# Fitting a helical minibinder to a transcriptional repressor

A long strip of nonpolar side chains bordered by charged and polar groups poses a double problem. A binder has to bury the oily surface with side chains of matching shape, while leaving the groups at the rim with either water or a suitable partner. The target here, a metal/formaldehyde-sensitive transcriptional repressor from Pseudomonadota, presented such a strip along its helices. All structures and outcomes below were computed, and none was tested in the laboratory.

Target sequence: MHTTKNKAKLLTRVRRIQGQAAALETQLDKDDDCTAVLQQITAIRGAVNGLMAAIIEDNLTAHIVKEPELKQREKDLAKVLHVI

Starting binder sequence: DELSDDEEEFDDKFEARFRAALHKFEDALRKFREKRDEGGDDASPEEILKEFIPDVRPALKMLVEILEELEKELQ

The 75-residue binder met the target with two helices. On helix 1, binder residues F18, L22 and F25 covered a stretch running from target I41 to M52. On helix 2, binder L60, L67 and L74 followed the target from E25 back to K7. Charged binder residues, among them E26, R57 and E71, formed salt bridges along the edges. Each round made one change to the best design so far.

## Round 1: E68I

The change E68I, on binder helix 2, left predicted affinity about where it was. The glutamate had only grazed target Q18, and isoleucine did the same. A nonpolar side chain generally pays off when it has surface to bury, and this one apparently found little. The starting design was retained.

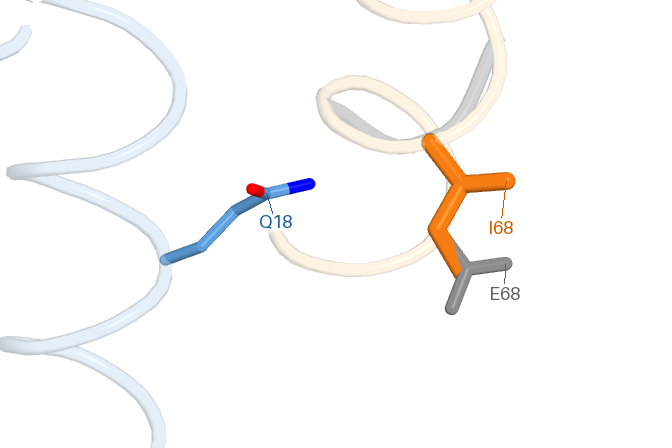
Binder change E68I beside target Q18, with the old side chain in gray, the new one in orange and the target's residues in blue. Each close-up shows one of several predicted models, with close polar atoms joined by dashes; the description keeps to bonds found in a majority of the models.

## Round 2: L67F

Predicted affinity fell with L67F on helix 2. Leucine had nestled against target V14, I17 and Q18. Phenylalanine kept those partners and also reached target V48 and L51. Elsewhere, binder F25 gained target I44, while binder Q75 lost target L11.

A wider reach therefore did not make a better design. The rigid ring may have crowded a space that suited leucine, although the contacts alone did not establish this. L67 stayed.

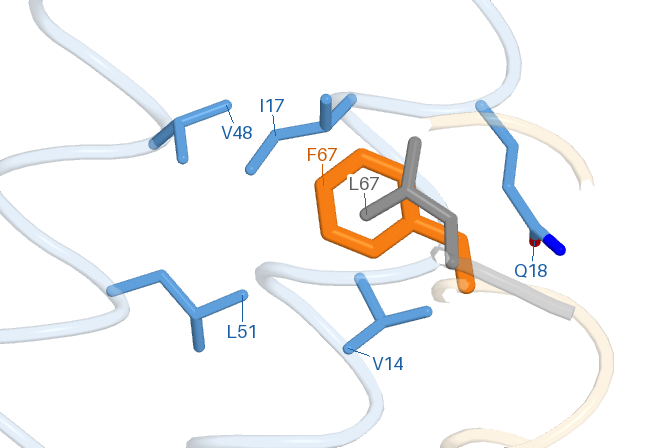
Binder change L67F among target V14, I17, Q18, V48 and L51.

## Round 3: F32M

F32M, on helix 1, was predicted to be harmless but brought no gain. The ring had rested on target C34 and L38, whereas methionine touched only L38; meanwhile, binder L70 picked up target L51. A flexible nonpolar chain seemed an adequate substitute for an aromatic one here, but the change was not carried forward.

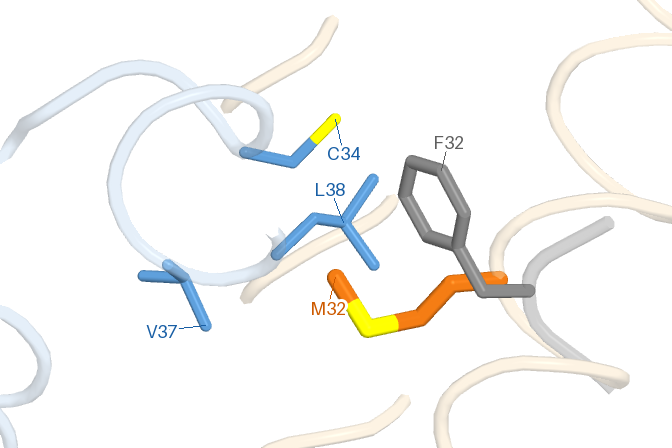
Binder change F32M with target C34, V37 and L38.

## Round 4: L60F

Placing a ring in the middle of helix 2 with L60F was predicted to diminish binding. Leucine had lain against target A21, L24 and E25. Phenylalanine kept L24 but exchanged the others for target I44.

The disturbance spread. Binder V56 and R57 stopped packing against target L28, binder F25 lost target I41, and binder R33 came near target R45, another positive charge. Binder L22 did gain target M52, but the larger side chain probably shifted the helices into a poorer fit overall. The change was dropped.

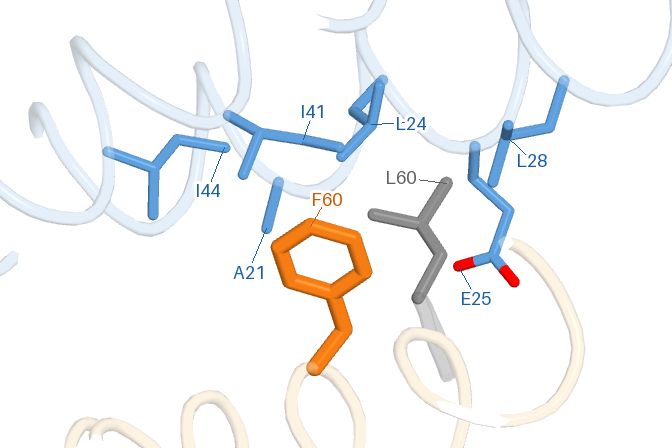
Binder change L60F surrounded by target A21, L24, E25, L28, I41 and I44.

## Round 5: E71F

With E71F, late in helix 2, predicted affinity held steady. Glutamate had formed a salt bridge with target R15 and a hydrogen bond to Q18, besides touching L11. Phenylalanine gave up the polar bonds and lay against target L11, V14 and R15, while binder Q75 lost its contact with L11. Added nonpolar burial plausibly offset the lost bonds. The design kept E71.

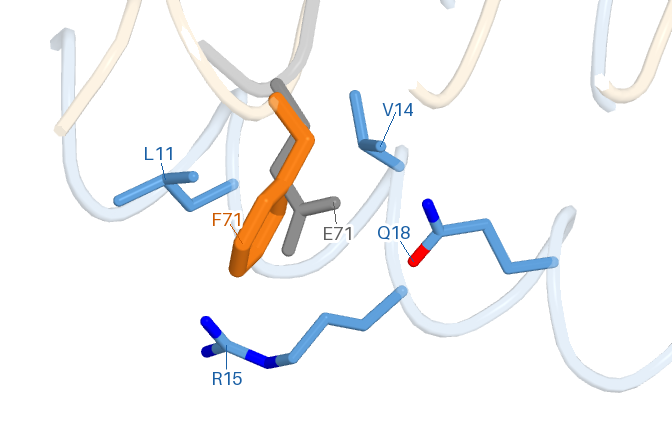
Binder change E71F near target L11, V14, R15 and Q18.

## Round 6: L67D

L67D was predicted to be very harmful. Leucine had fitted against target V14, I17 and Q18, but with aspartate the binder could not be placed reliably, so no new contacts could be read. The likely cause was the cost of stripping water from a short, charged side chain in largely nonpolar surroundings, together with the loss of leucine's packing. The variant was discarded.

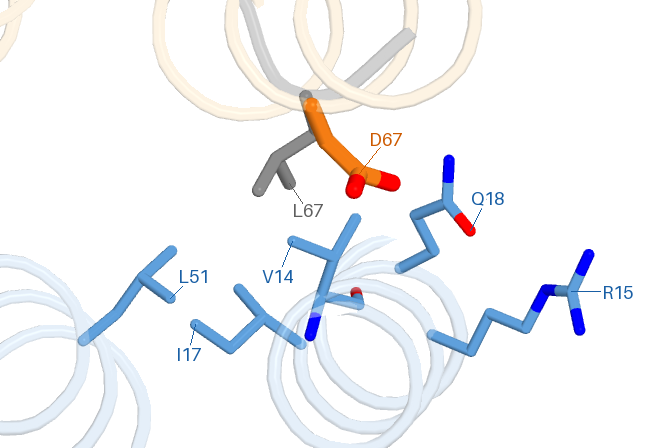
Binder change L67D, overlaid on the earlier design's pose, with target V14, R15, I17, Q18 and L51.

## Round 7: E68H

E68H made no appreciable difference to predicted affinity. Like glutamate and isoleucine, histidine merely brushed target Q18, which suggested that this position lay too far out on the rim to matter much. E68 remained.

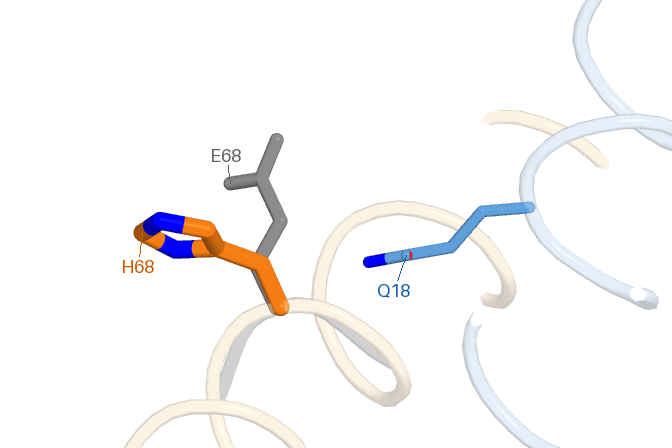
Binder change E68H next to target Q18.

## Round 8: P45Y

Near the start of helix 2, P45Y was predicted to be neutral. Proline had touched target C34, and the much larger tyrosine found no further partner. There appeared to be room for the extra bulk but little use for it, and the change was not adopted.

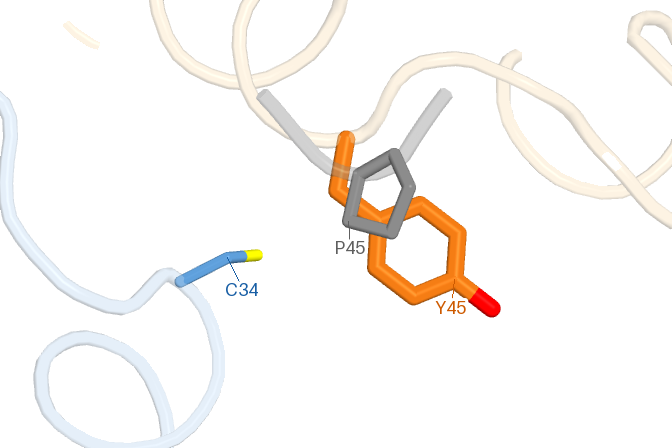
Binder change P45Y next to target C34.

## Round 9: R36M

Predicted affinity hardly moved with R36M, toward the end of helix 1. Neither arginine nor methionine made lasting contact with the target, so removing the positive charge broke no interaction at the interface. The starting sequence was still the best design so far.

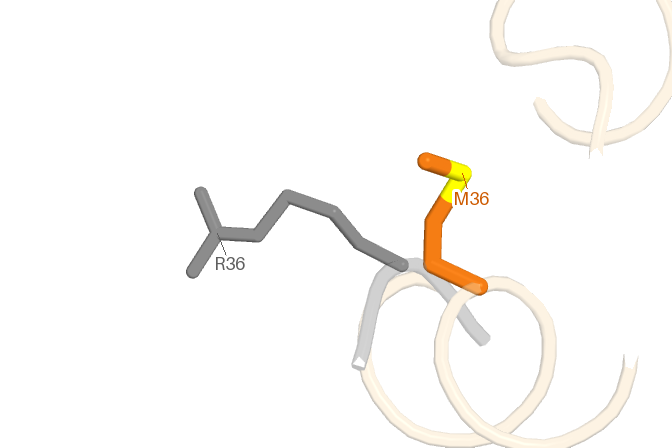
Binder change R36M, with no target residue near enough to be drawn.

## Round 10: P54S

P54S, within helix 2, was predicted to boost binding. Neither proline nor serine steadily touched the target, and the contacts that changed lay elsewhere. Binder D11 gained a hydrogen bond to target H2, and binder F52 settled onto target V37. In exchange, binder L49 lost V37 and binder F32 lost target L38.

These exchanges did not clearly explain the gain. Proline lacks the backbone amide hydrogen that a regular helix needs, so replacing it may have let helix 2 sit more favorably. The serine variant became the best design so far, and later rounds built on it.

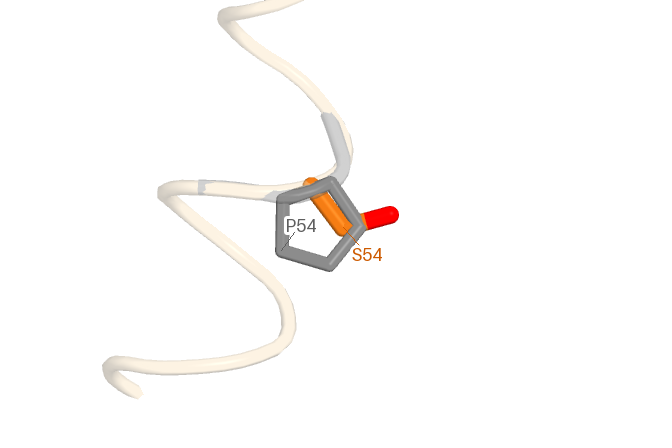
Binder change P54S, with no target residue close enough to show.

## Round 11: L70P

Predicted affinity fell sharply with L70P on helix 2. Leucine had leaned on target V14, whereas the proline variant gave no trustworthy arrangement of the complex. Proline probably disrupted the helical stretch that also presented binder L67, E71 and L74 to the target, costing much more than the leucine's own contact. The change was rejected.

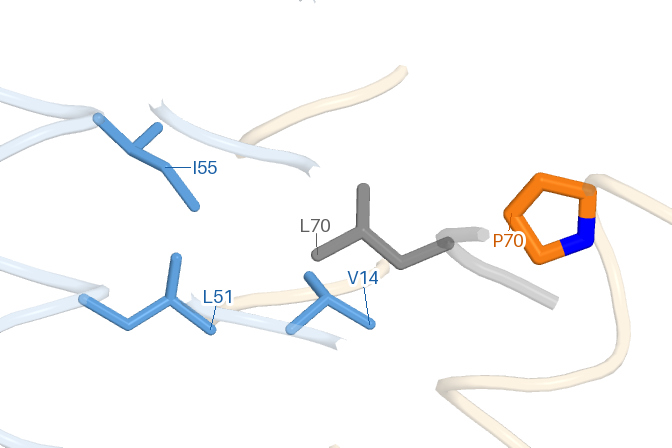
Binder change L70P, overlaid on the earlier design's pose, with target V14, L51 and I55.

## Round 12: R19Q

On helix 1, R19Q was predicted to be neither helpful nor harmful. Both side chains rested against target M52, suggesting that this contact relied on their methylene groups more than on charge. Binder D11 lost its hydrogen bond to target H2 and binder E15 lost target I56, at no evident cost. R19 was kept.

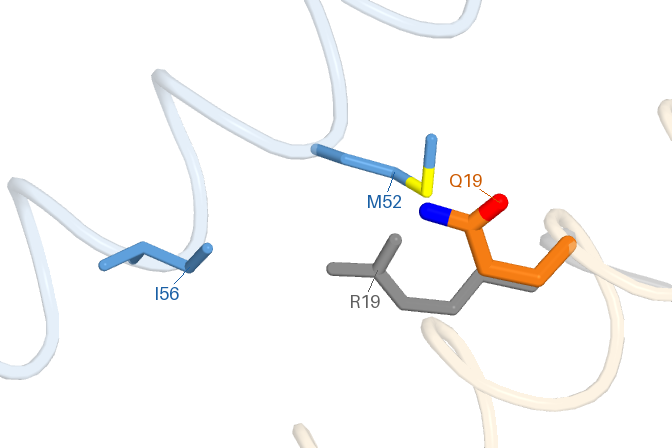
Binder change R19Q with target M52 and I56.

## Round 13: E68N

E68N left predicted affinity essentially unchanged. Asparagine turned the glancing contact with target Q18 into a hydrogen bond. An exposed bond of this kind largely replaces bonds to water, which may be why it added nothing noticeable. The change was not carried forward.

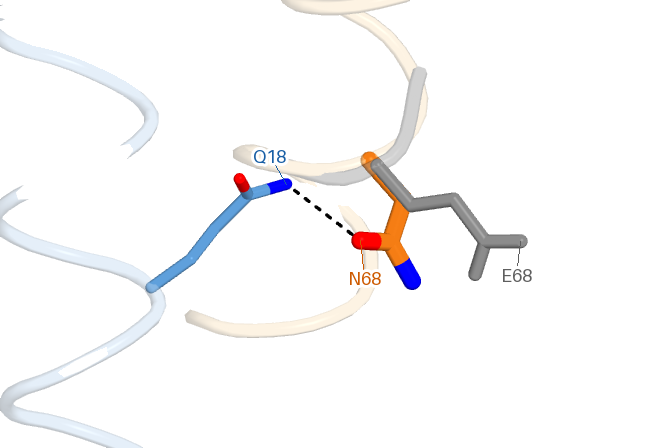
Binder change E68N beside target Q18.

## Round 14: E26D

Shortening an acidic side chain on helix 1 with E26D was predicted to be harmless, with no net benefit. In the best design so far, E26 only skimmed target R45, while aspartate formed a salt bridge with it. However, binder E7 lost a hydrogen bond to the backbone of target M1, binder D11 lost one to target H2, and binder E15 parted from target I56. Gain and losses may have cancelled, and E26 stayed.

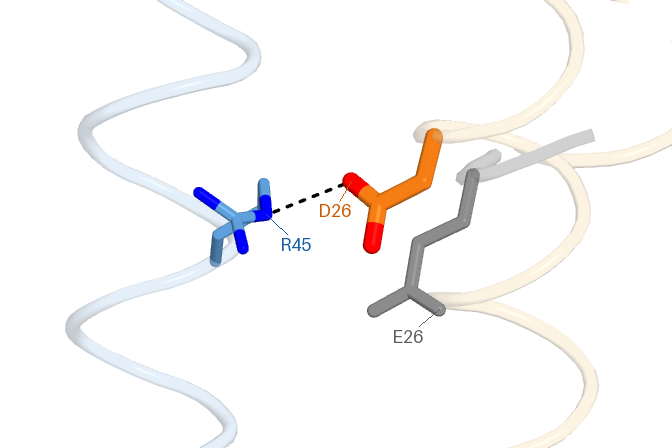
Binder change E26D beside target R45.

## Round 15: L70F

Predicted affinity stayed level with L70F. Phenylalanine preserved leucine's contact with target V14 and extended to target L51 and I55. Unlike binder positions 60 and 67, this one accommodated a ring, though the contacts did not explain why the added packing went unrewarded. The design retained L70.

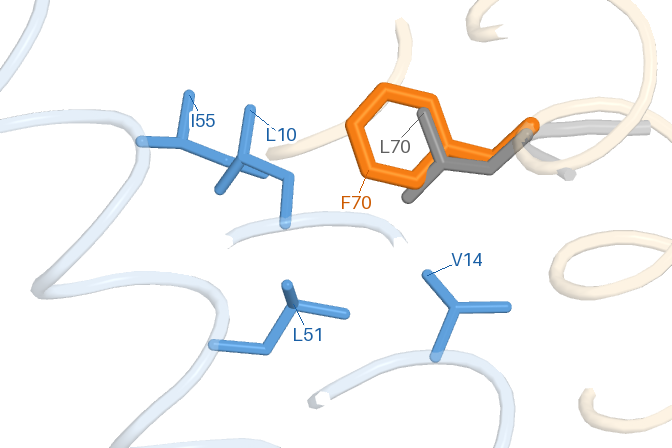
Binder change L70F among target L10, V14, L51 and I55.

## Round 16: E15V

With E15V on helix 1, predicted affinity rose. Glutamate had lain against target M52 and I56, both nonpolar. Valine kept those contacts and added target I55. Elsewhere, binder E7 lost its packing and hydrogen bond with target M1, and binder L29 lost target I41.

A compact hydrocarbon side chain probably suited this patch better than a carboxylate, covering it without the penalty of partly burying a charge. E15V joined P54S in the best design so far.

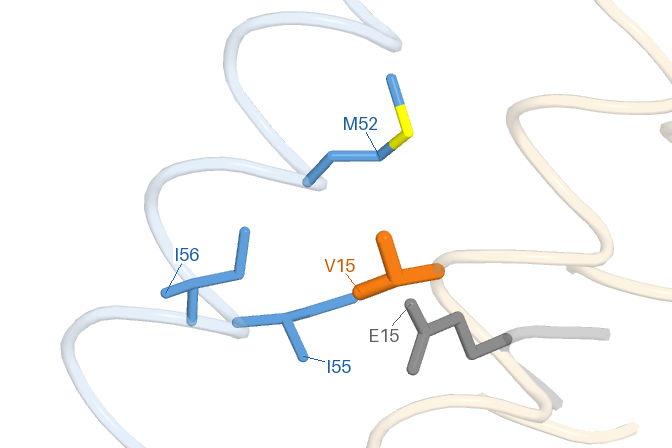
Binder change E15V with target M52, I55 and I56.

## Round 17: K61R

K61R, on helix 2, was predicted to have little effect on binding. It preserved the positive charge, and neither lysine nor arginine engaged the target consistently. K61 was left in place.

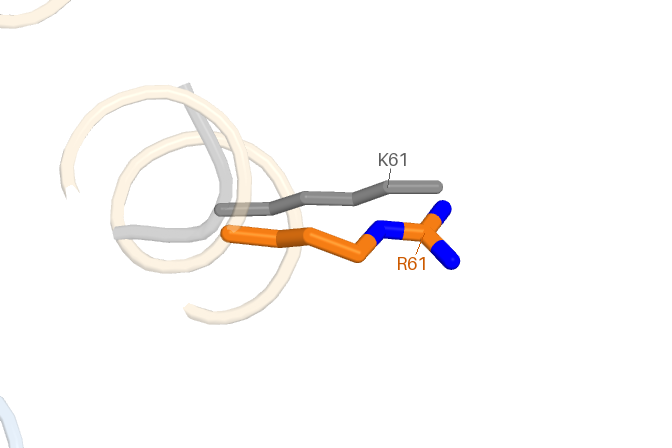
Binder change K61R, with no target residue near enough to appear.

## The design with E15V/P54S

The best design overall carried E15V/P54S, and its predicted affinity was far above that of the start.

Final binder sequence: DELSDDEEEFDDKFVARFRAALHKFEDALRKFREKRDEGGDDASPEEILKEFISDVRPALKMLVEILEELEKELQ

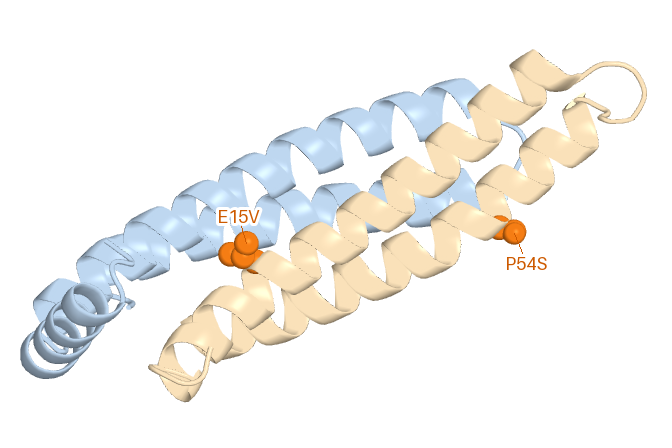
The whole final complex, with the target in pale blue, the binder in pale orange and the E15V/P54S side chains as orange spheres.

## What this target wants from a binder

The predictions favored a continuous nonpolar face spanning both binder helices. On helix 1, V15 covered target M52, I55 and I56, where a small hydrophobic residue did better than an acidic one. Binder F18, L22 and F25 continued that face across target L51, V48 and I41, and binder F52, V56 and L74 extended it on helix 2, although none of these was varied. At binder positions 60 and 67, facing target L24 and V14 respectively, leucine was preferred to phenylalanine.

At the rim, binder D11 paired with target N59, binder R57 with target D29, and binder E71 with target R15 and Q18. Position 71 accepted an aromatic ring equally well, and new polar bonds from positions 26 and 68 brought no net gain. Positions 32, 45 and 70 tolerated other largely nonpolar side chains.

The predictions argued against extra bulk at binder positions 60 and 67, a negative charge at 67, and proline inside helix 2, whether at 54 or 70. They favored an uninterrupted helix and nonpolar side chains sized to the space the target offered.